The binder covered a surface of UPF0235 protein CL472_11955, from an Acidobacteriota bacterium, formed mainly by loops bearing basic and small nonpolar side chains, with a helix alongside. All structures and changes in binding described here were computed, and none was tested by experiment.

Target sequence: MRVNVDPRDLEILDGPKGAALSVRVVPRAGRSKLSGIRQGALLVHLAAAPVKGAANQVLTLLLSTVLDVPRTRVRVISGEHARQKRLMIEGLSAAEVARRLVAAL

Starting 94-residue minibinder: LRELLRRLREARRRVDEAEDEEDEDRRYDEEADLFEELIERARGSEEDVEAAARVARGDREFYARYLGGLLLYLYLSGDREFYRRVREALRRAA

Computed backbone of the complex, before any changes:
Amino acid sequence: MRVNVDPRDLEILDGPKGAALSVRVVPRAGRSKLSGIRQGALLVHLAAAPVKGAANQVLTLLLSTVLDVPRTRVRVISGEHARQKRLMIEGLSAAEVARRLVAAL
Amino acid sequence: LRELLRRLREARRRVDEAEDEEDEDRRYDEEADLFEELIERARGSEEDVEAAARVARGDREFYARYLGGLLLYLYLSGDREFYRRVREALRRAA
Repeated sequence: MRVNVDPRDLEILDGPKGAALSVRVVPRAGRSKLSGIRQGALLVHLAAAPVKGAANQVLTLLLSTVLDVPRTRVRVISGEHARQKRLMIEGLSAAEVARRLVAAL
Repeated sequence: LRELLRRLREARRRVDEAEDEEDEDRRYDEEADLFEELIERARGSEEDVEAAARVARGDREFYARYLGGLLLYLYLSGDREFYRRVREALRRAA
């Protein structure tokens, strides 16, 4: 049985200002990391204080670091209070986002 | 303050014991409400910040989850004054 991370399994959509990415958050992790792809969404474990908004801050910090873009270019555009979220990555194409994310997995 | 910290530790334990994601989310929201109450008390009381820091000295997991995470949250939010107060309290308790 093979376990692979295939960038084609990741739902990333090009838009006029960048790429929109689906993310599934697993809170209360011991450390923050990219953990694979689940049903089209990037699976991410987050270690954040239980404060409203903290998980999103940690998420955007993590992704901006992995994607090598300023943190202000990574924004939660839906699911602000949910485990399933969509993020906008400004200034990168969907293909480039996928390449960088897979490289970090 | 001691009672709130005790309730917070119990709420954390309840999250760890959740049966499914919906239950976990509900319990996590309860934990978050308690921690936000602690934050509001600490904003108004330097003594409470110092007390929480002393608890964190003896409880690495408490520190990592709550005070360490709070420092990161405050830093990223630009809340410089409260960030400094918490950081100094943790430094003094070490």

Initially, V15 and D16 in binder helix 1 met target R28. Helix 2 paired acidic side chains with target R24, R83 and K52, and set Y28, A32 and F35 against target P50. In helix 4, Y66 also met P50, while Y73, L76 and S77 lay along the target helix around Q57. Each trial altered the best design so far, termed the template.

Carrying R12F, A64I and G69P, the binder in trial 1 was predicted to bind far more strongly than the template. Neither binder R12 nor A64 had made a steady contact, whereas F12 rested against target R28 and hydrogen-bonded to it through the backbone, and I64 grazed target G30. In helix 4, P69 covered target A48 and A49, where glycine had only brushed A49. Binder L76 lost its contacts with target R71. Added nonpolar contact may explain the gain, although no single change could be credited. All three were kept.

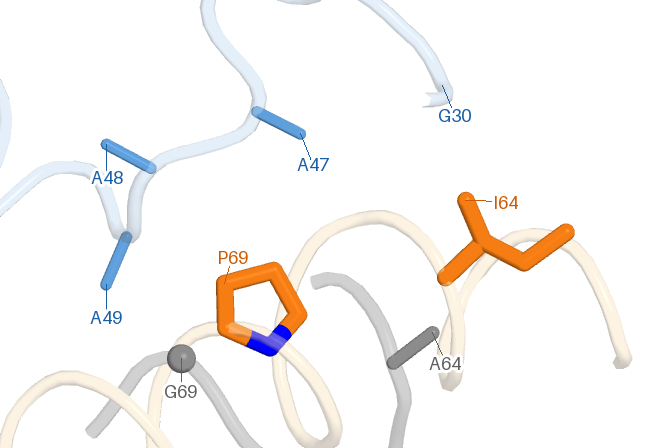
G69P and A64I are shown near target G30, A48 and A49, with old side chains gray, new ones orange and target residues blue. Only one of the repeated predictions is pictured each time, with dashes for its possible hydrogen bonds; a bond that most other predictions lack is treated as absent in the text.

Trial 2 assessed E31I in helix 2, and its modeled binding was far weaker than that of the template. Binder E31 had lain against target P50, but the variant could not be placed reliably on the target. The site may need the charge or flexibility of glutamate.

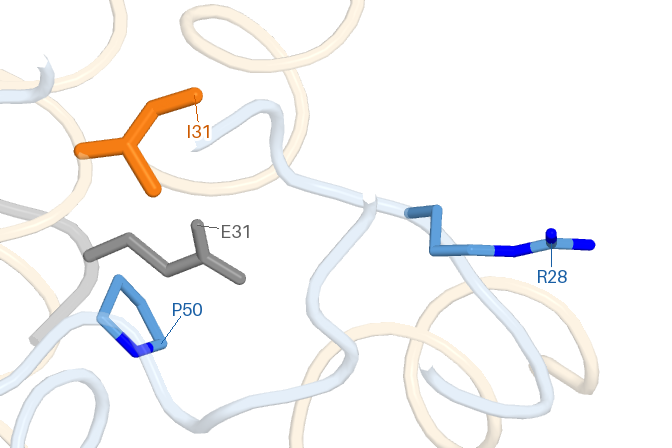
E31I is shown with target R28 and P50.

In trial 3, the A32Y variant's affinity was estimated to be lower than the template's. Alanine had touched only target P50, while tyrosine also reached V51 and K52. However, binder E36 lost its contact with V51 and its hydrogen bond to the K52 backbone, suggesting that the ring crowded its neighbor on helix 2.

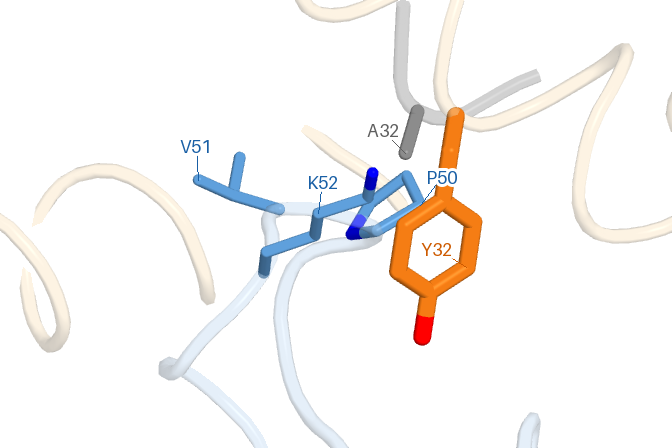
A32Y is shown with target P50, V51 and K52.

Computationally, the binder carrying I39Q in trial 4 bound less favorably than the template. Both side chains only grazed target V51 from helix 2, yet binder E36 again lost its V51 contact and its hydrogen bond to the target K52 backbone. A polar amide may have supported this nonpolar edge less well than isoleucine.

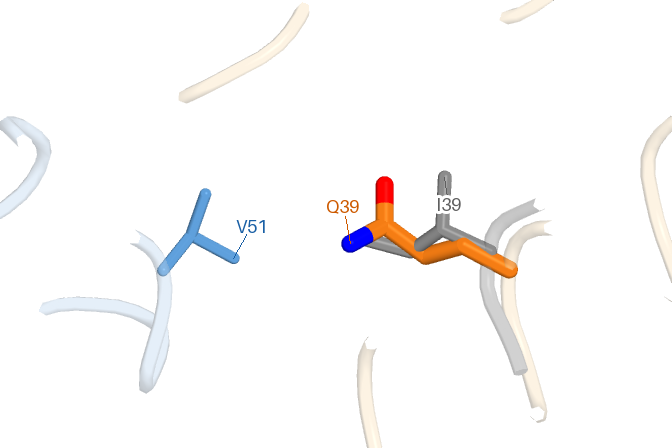
I39Q is shown beside target V51.

With V15A and R65F, the design in trial 5 was predicted to be a weaker binder than the template. Alanine retained little of valine's contact with target R28. In helix 4, F65 removed a positive charge near R28 and lay against both R28 and target A29. Contacts were gained elsewhere with target P27, A47 and R83, but binder S77 lost its hydrogen bond to target Q57. This trial alone could not separate the two changes.

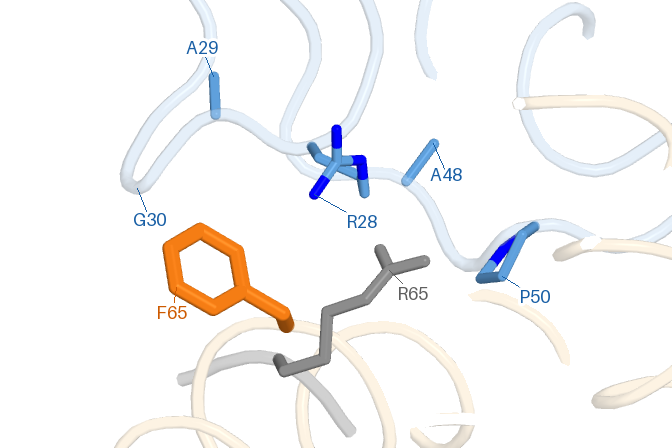
R65F is shown with target R28, A29 and G30.

Trial 6 examined L70I in helix 4, and computed binding was far weaker than the template's. Leucine had only skimmed target A49, and the variant had no dependable binding position. So slight a contact did not explain the loss, though branching near the backbone may have disturbed the helix.

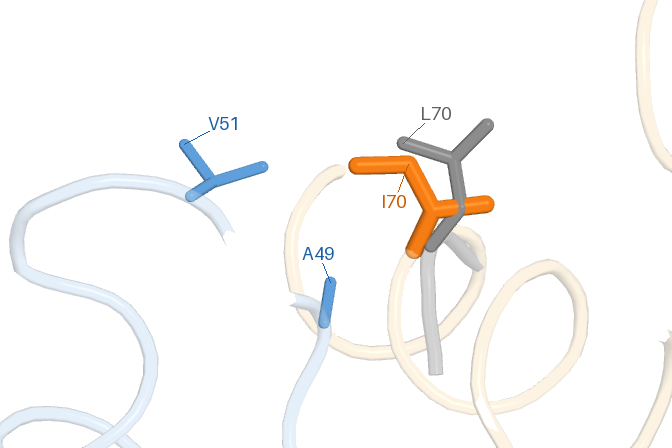
L70I, laid onto the earlier design's pose, is shown with target A49 and V51.

For R65F alone, in trial 7, affinity was estimated to be higher than that of the template. Binder R65 had pressed a like charge against target R28, and phenylalanine preserved the contact while presumably relieving the repulsion. The change was carried forward, and the comparison implicated V15A in the loss in trial 5.

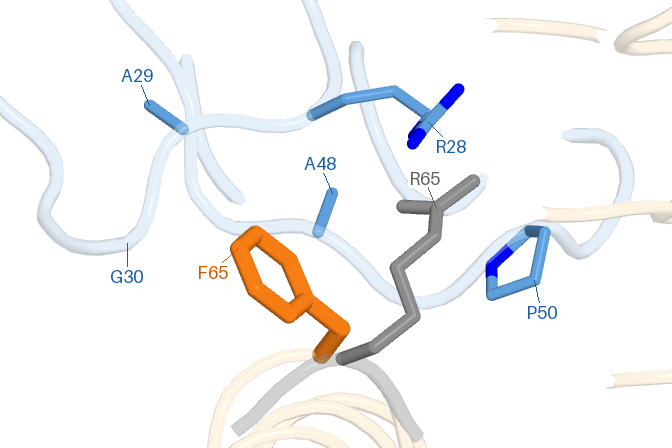
R65F is shown near target R28, A29, G30, A48 and P50.

In the model for trial 8, the binder carrying F12D, L70Y and L76Y bound far less favorably than the template. Binder F12 had covered target R28, L70 had brushed target A49, and L76 had rested on target Q57 and L61. No reliable complex emerged, so loss of the ring at position 12 could not be distinguished from crowding by either tyrosine.

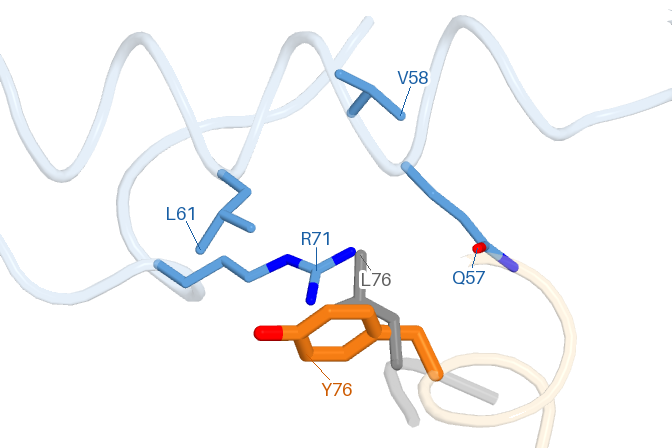
L76Y is shown with target Q57, V58, L61 and R71.

Carrying D25E and F65I, the binder in trial 9 was expected to bind more weakly than the template. The longer E25 in helix 2 touched target R83 but lacked the salt bridge that aspartate had made. Binder I65 only grazed target R28 and A29, where phenylalanine had lain against R28. Either loss could have contributed, despite the conserved charge and nonpolar character.

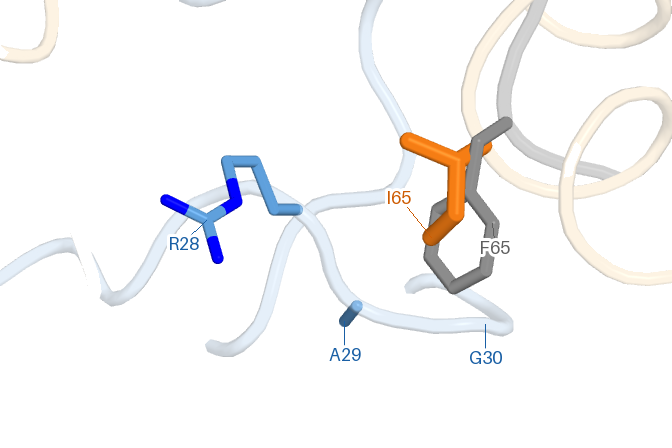
F65I is shown with target R28, A29 and G30.

Trial 10 assessed V15F with E24D, and predicted binding was far weaker than that of the template. Binder V15 had contacted target R28, and E24 had formed a salt bridge with target R83. The variant's placement was too uncertain to assign new contacts. The ring may have been too bulky, or the aspartate too short.

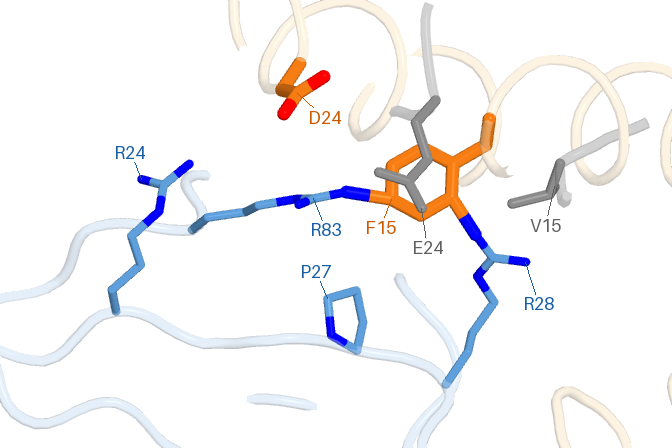
V15F and E24D are shown with target R24, P27, R28 and R83.

In trial 11, the affinity of the F12H, E24L and A32W variant was estimated to be far below the template's. The replaced residues had engaged target R28, R83 and P50, respectively, and no trustworthy arrangement was found for their successors. Crowding by tryptophan would be consistent with A32Y, but its effect was not isolated.

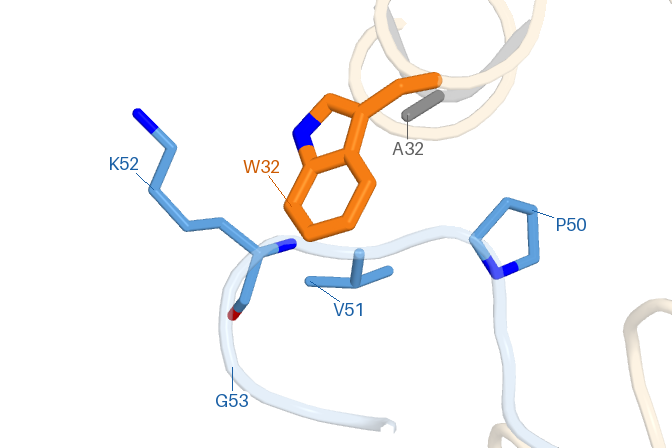
A32W, laid onto the earlier design's pose, is shown with target P50, V51 and K52.

Computationally, the V15D binder of trial 12 bound far less favorably than the template. Aspartate kept valine's contact with target R28 and added a salt bridge to it, so the contacts did not explain the result. The cost of stripping water from a carboxylate near binder D16 may have outweighed the new pairing.

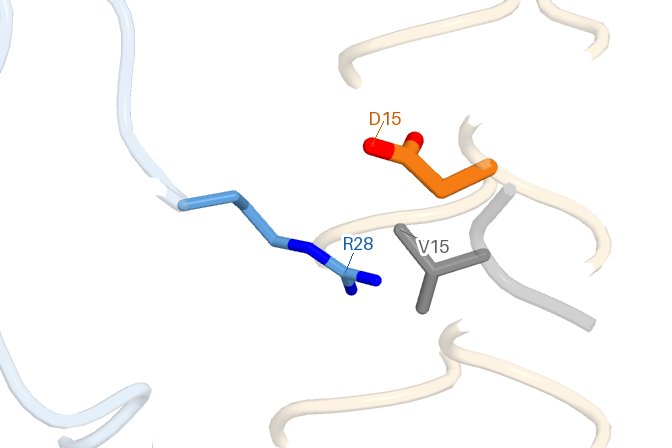
V15D is shown beside target R28.

With E24F and G68R, the design in trial 13 was predicted to be a stronger binder than the template. Binder F24 exchanged the salt bridge with target R83 for packing against both P27 and R83, whose ring and long side chain can suit an aromatic partner. In helix 4, R68 hydrogen-bonded to the backbone of target G30, where glycine had made no steady contact. Either change could have helped, and both were kept.

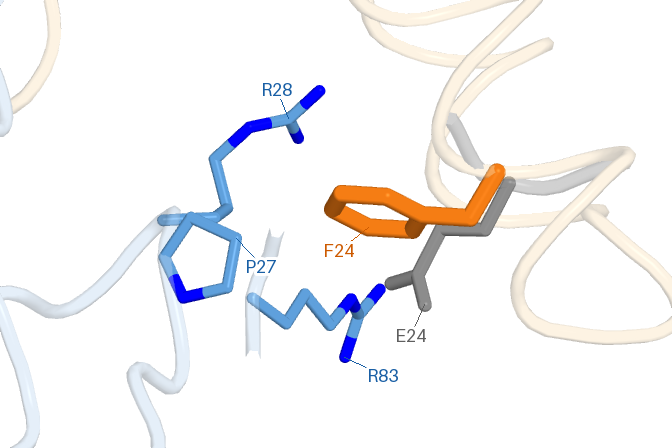
E24F is shown with target P27, R28 and R83.

Trial 14 examined R80Y in helix 5, and modeled binding was on par with that of the template. Neither side chain made a lasting contact with the target, which probably accounted for the similarity. The change was not retained.

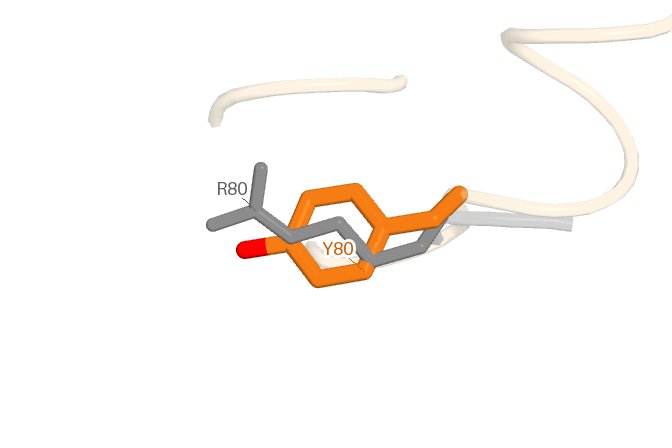
R80Y is shown, with no target residue close enough to be drawn.

In trial 15, the E21D and F24E variant's affinity was estimated to be lower than the template's. Binder E21 had formed salt bridges with target R24 and R83, but the shorter D21 reached only R24. Binder E24 regained its bridge to R83 while losing the ring's contact with target P27. Reduced reach, reduced nonpolar contact or both may have been responsible.

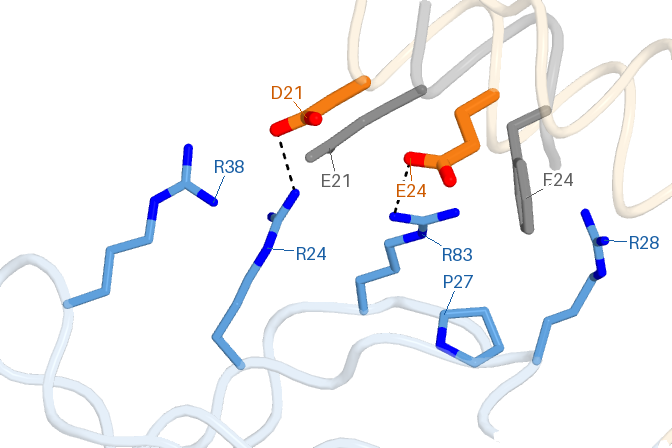
F24E and E21D are shown with target R24, P27, R28 and R83.

As modeled in trial 16, the binder carrying F24L bound less favorably than the template. Leucine still met target R83 but no longer reached P27, and binder E21 ceased to pack against R83. This single change suggested that nonpolar character was not enough, and that the size or shape of the ring mattered.

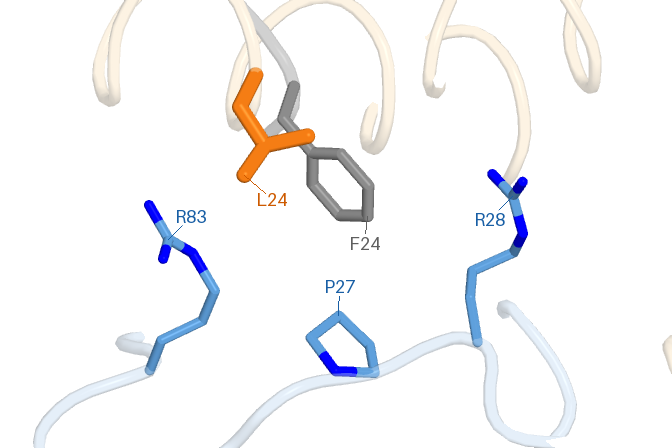
F24L is shown with target P27, R28 and R83.

Carrying E31L and R68G, the binder in trial 17 was predicted to bind far more weakly than the template. In that template, binder E31 formed a salt bridge with target R28, and binder R68 hydrogen-bonded to the target G30 backbone. The variant could not be positioned with confidence. Its resemblance to E31I pointed to the missing glutamate, although R68G may also have contributed.

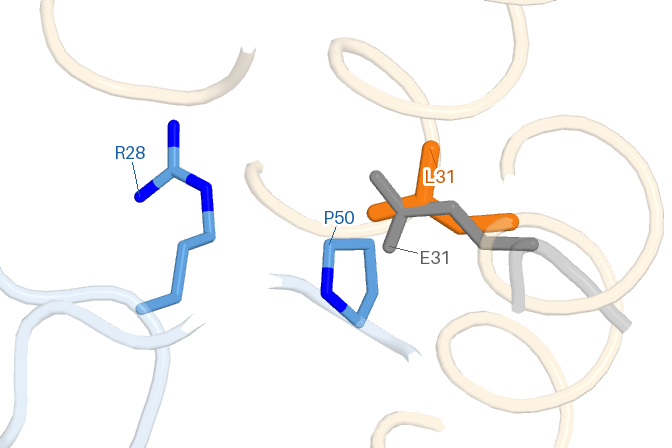
E31L is shown with target R28 and P50.

The best design came from trial 13 and carried R12F, E24F, A64I, R65F, G68R and G69P. It was predicted to bind far more strongly than the starting design, with a confidently modeled interface.

Final sequence: LRELLRRLREAFRRVDEAEDEEDFDRRYDEEADLFEELIERARGSEEDVEAAARVARGDREFYIFYLRPLLLYLYLSGDREFYRRVREALRRAA

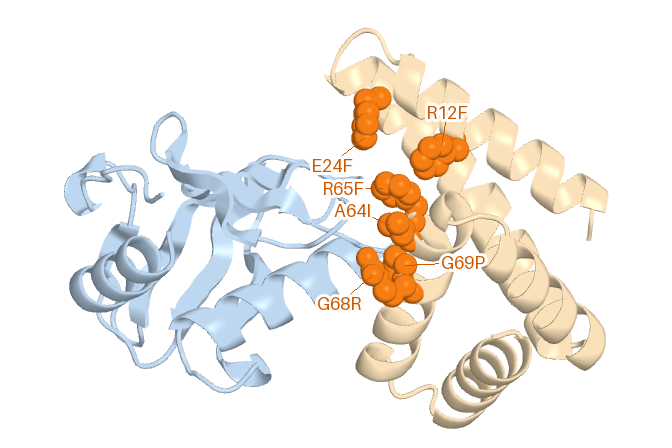
The whole final complex is shown with the target pale blue, the binder pale orange and side chains that differ from the start as orange spheres.

Overall, the predictions favored surrounding target R28 with nonpolar binder residues F12, V15 and F65, with D16 and E31 supplying the opposite charge. Around target R24, P27 and R83, they favored an aromatic ring at binder position 24 between acidic E21 and D25. The target loop from A48 to K52 was best served by binder P69, a small A32, aromatic Y28, F35 and Y66, and acidic E36. Binder I64 and R68 met target G30, though their benefits, like those of F12 and P69, were never isolated. Binder Y73, L76 and S77 covered the target helix.

The predictions disfavored arginine at binder position 65, bulky rings at 32, nonpolar replacements at 31 and leucine in place of F24. They also favored leaving V15, I39 and L70 unchanged, even where a replacement added a salt bridge or appeared conservative.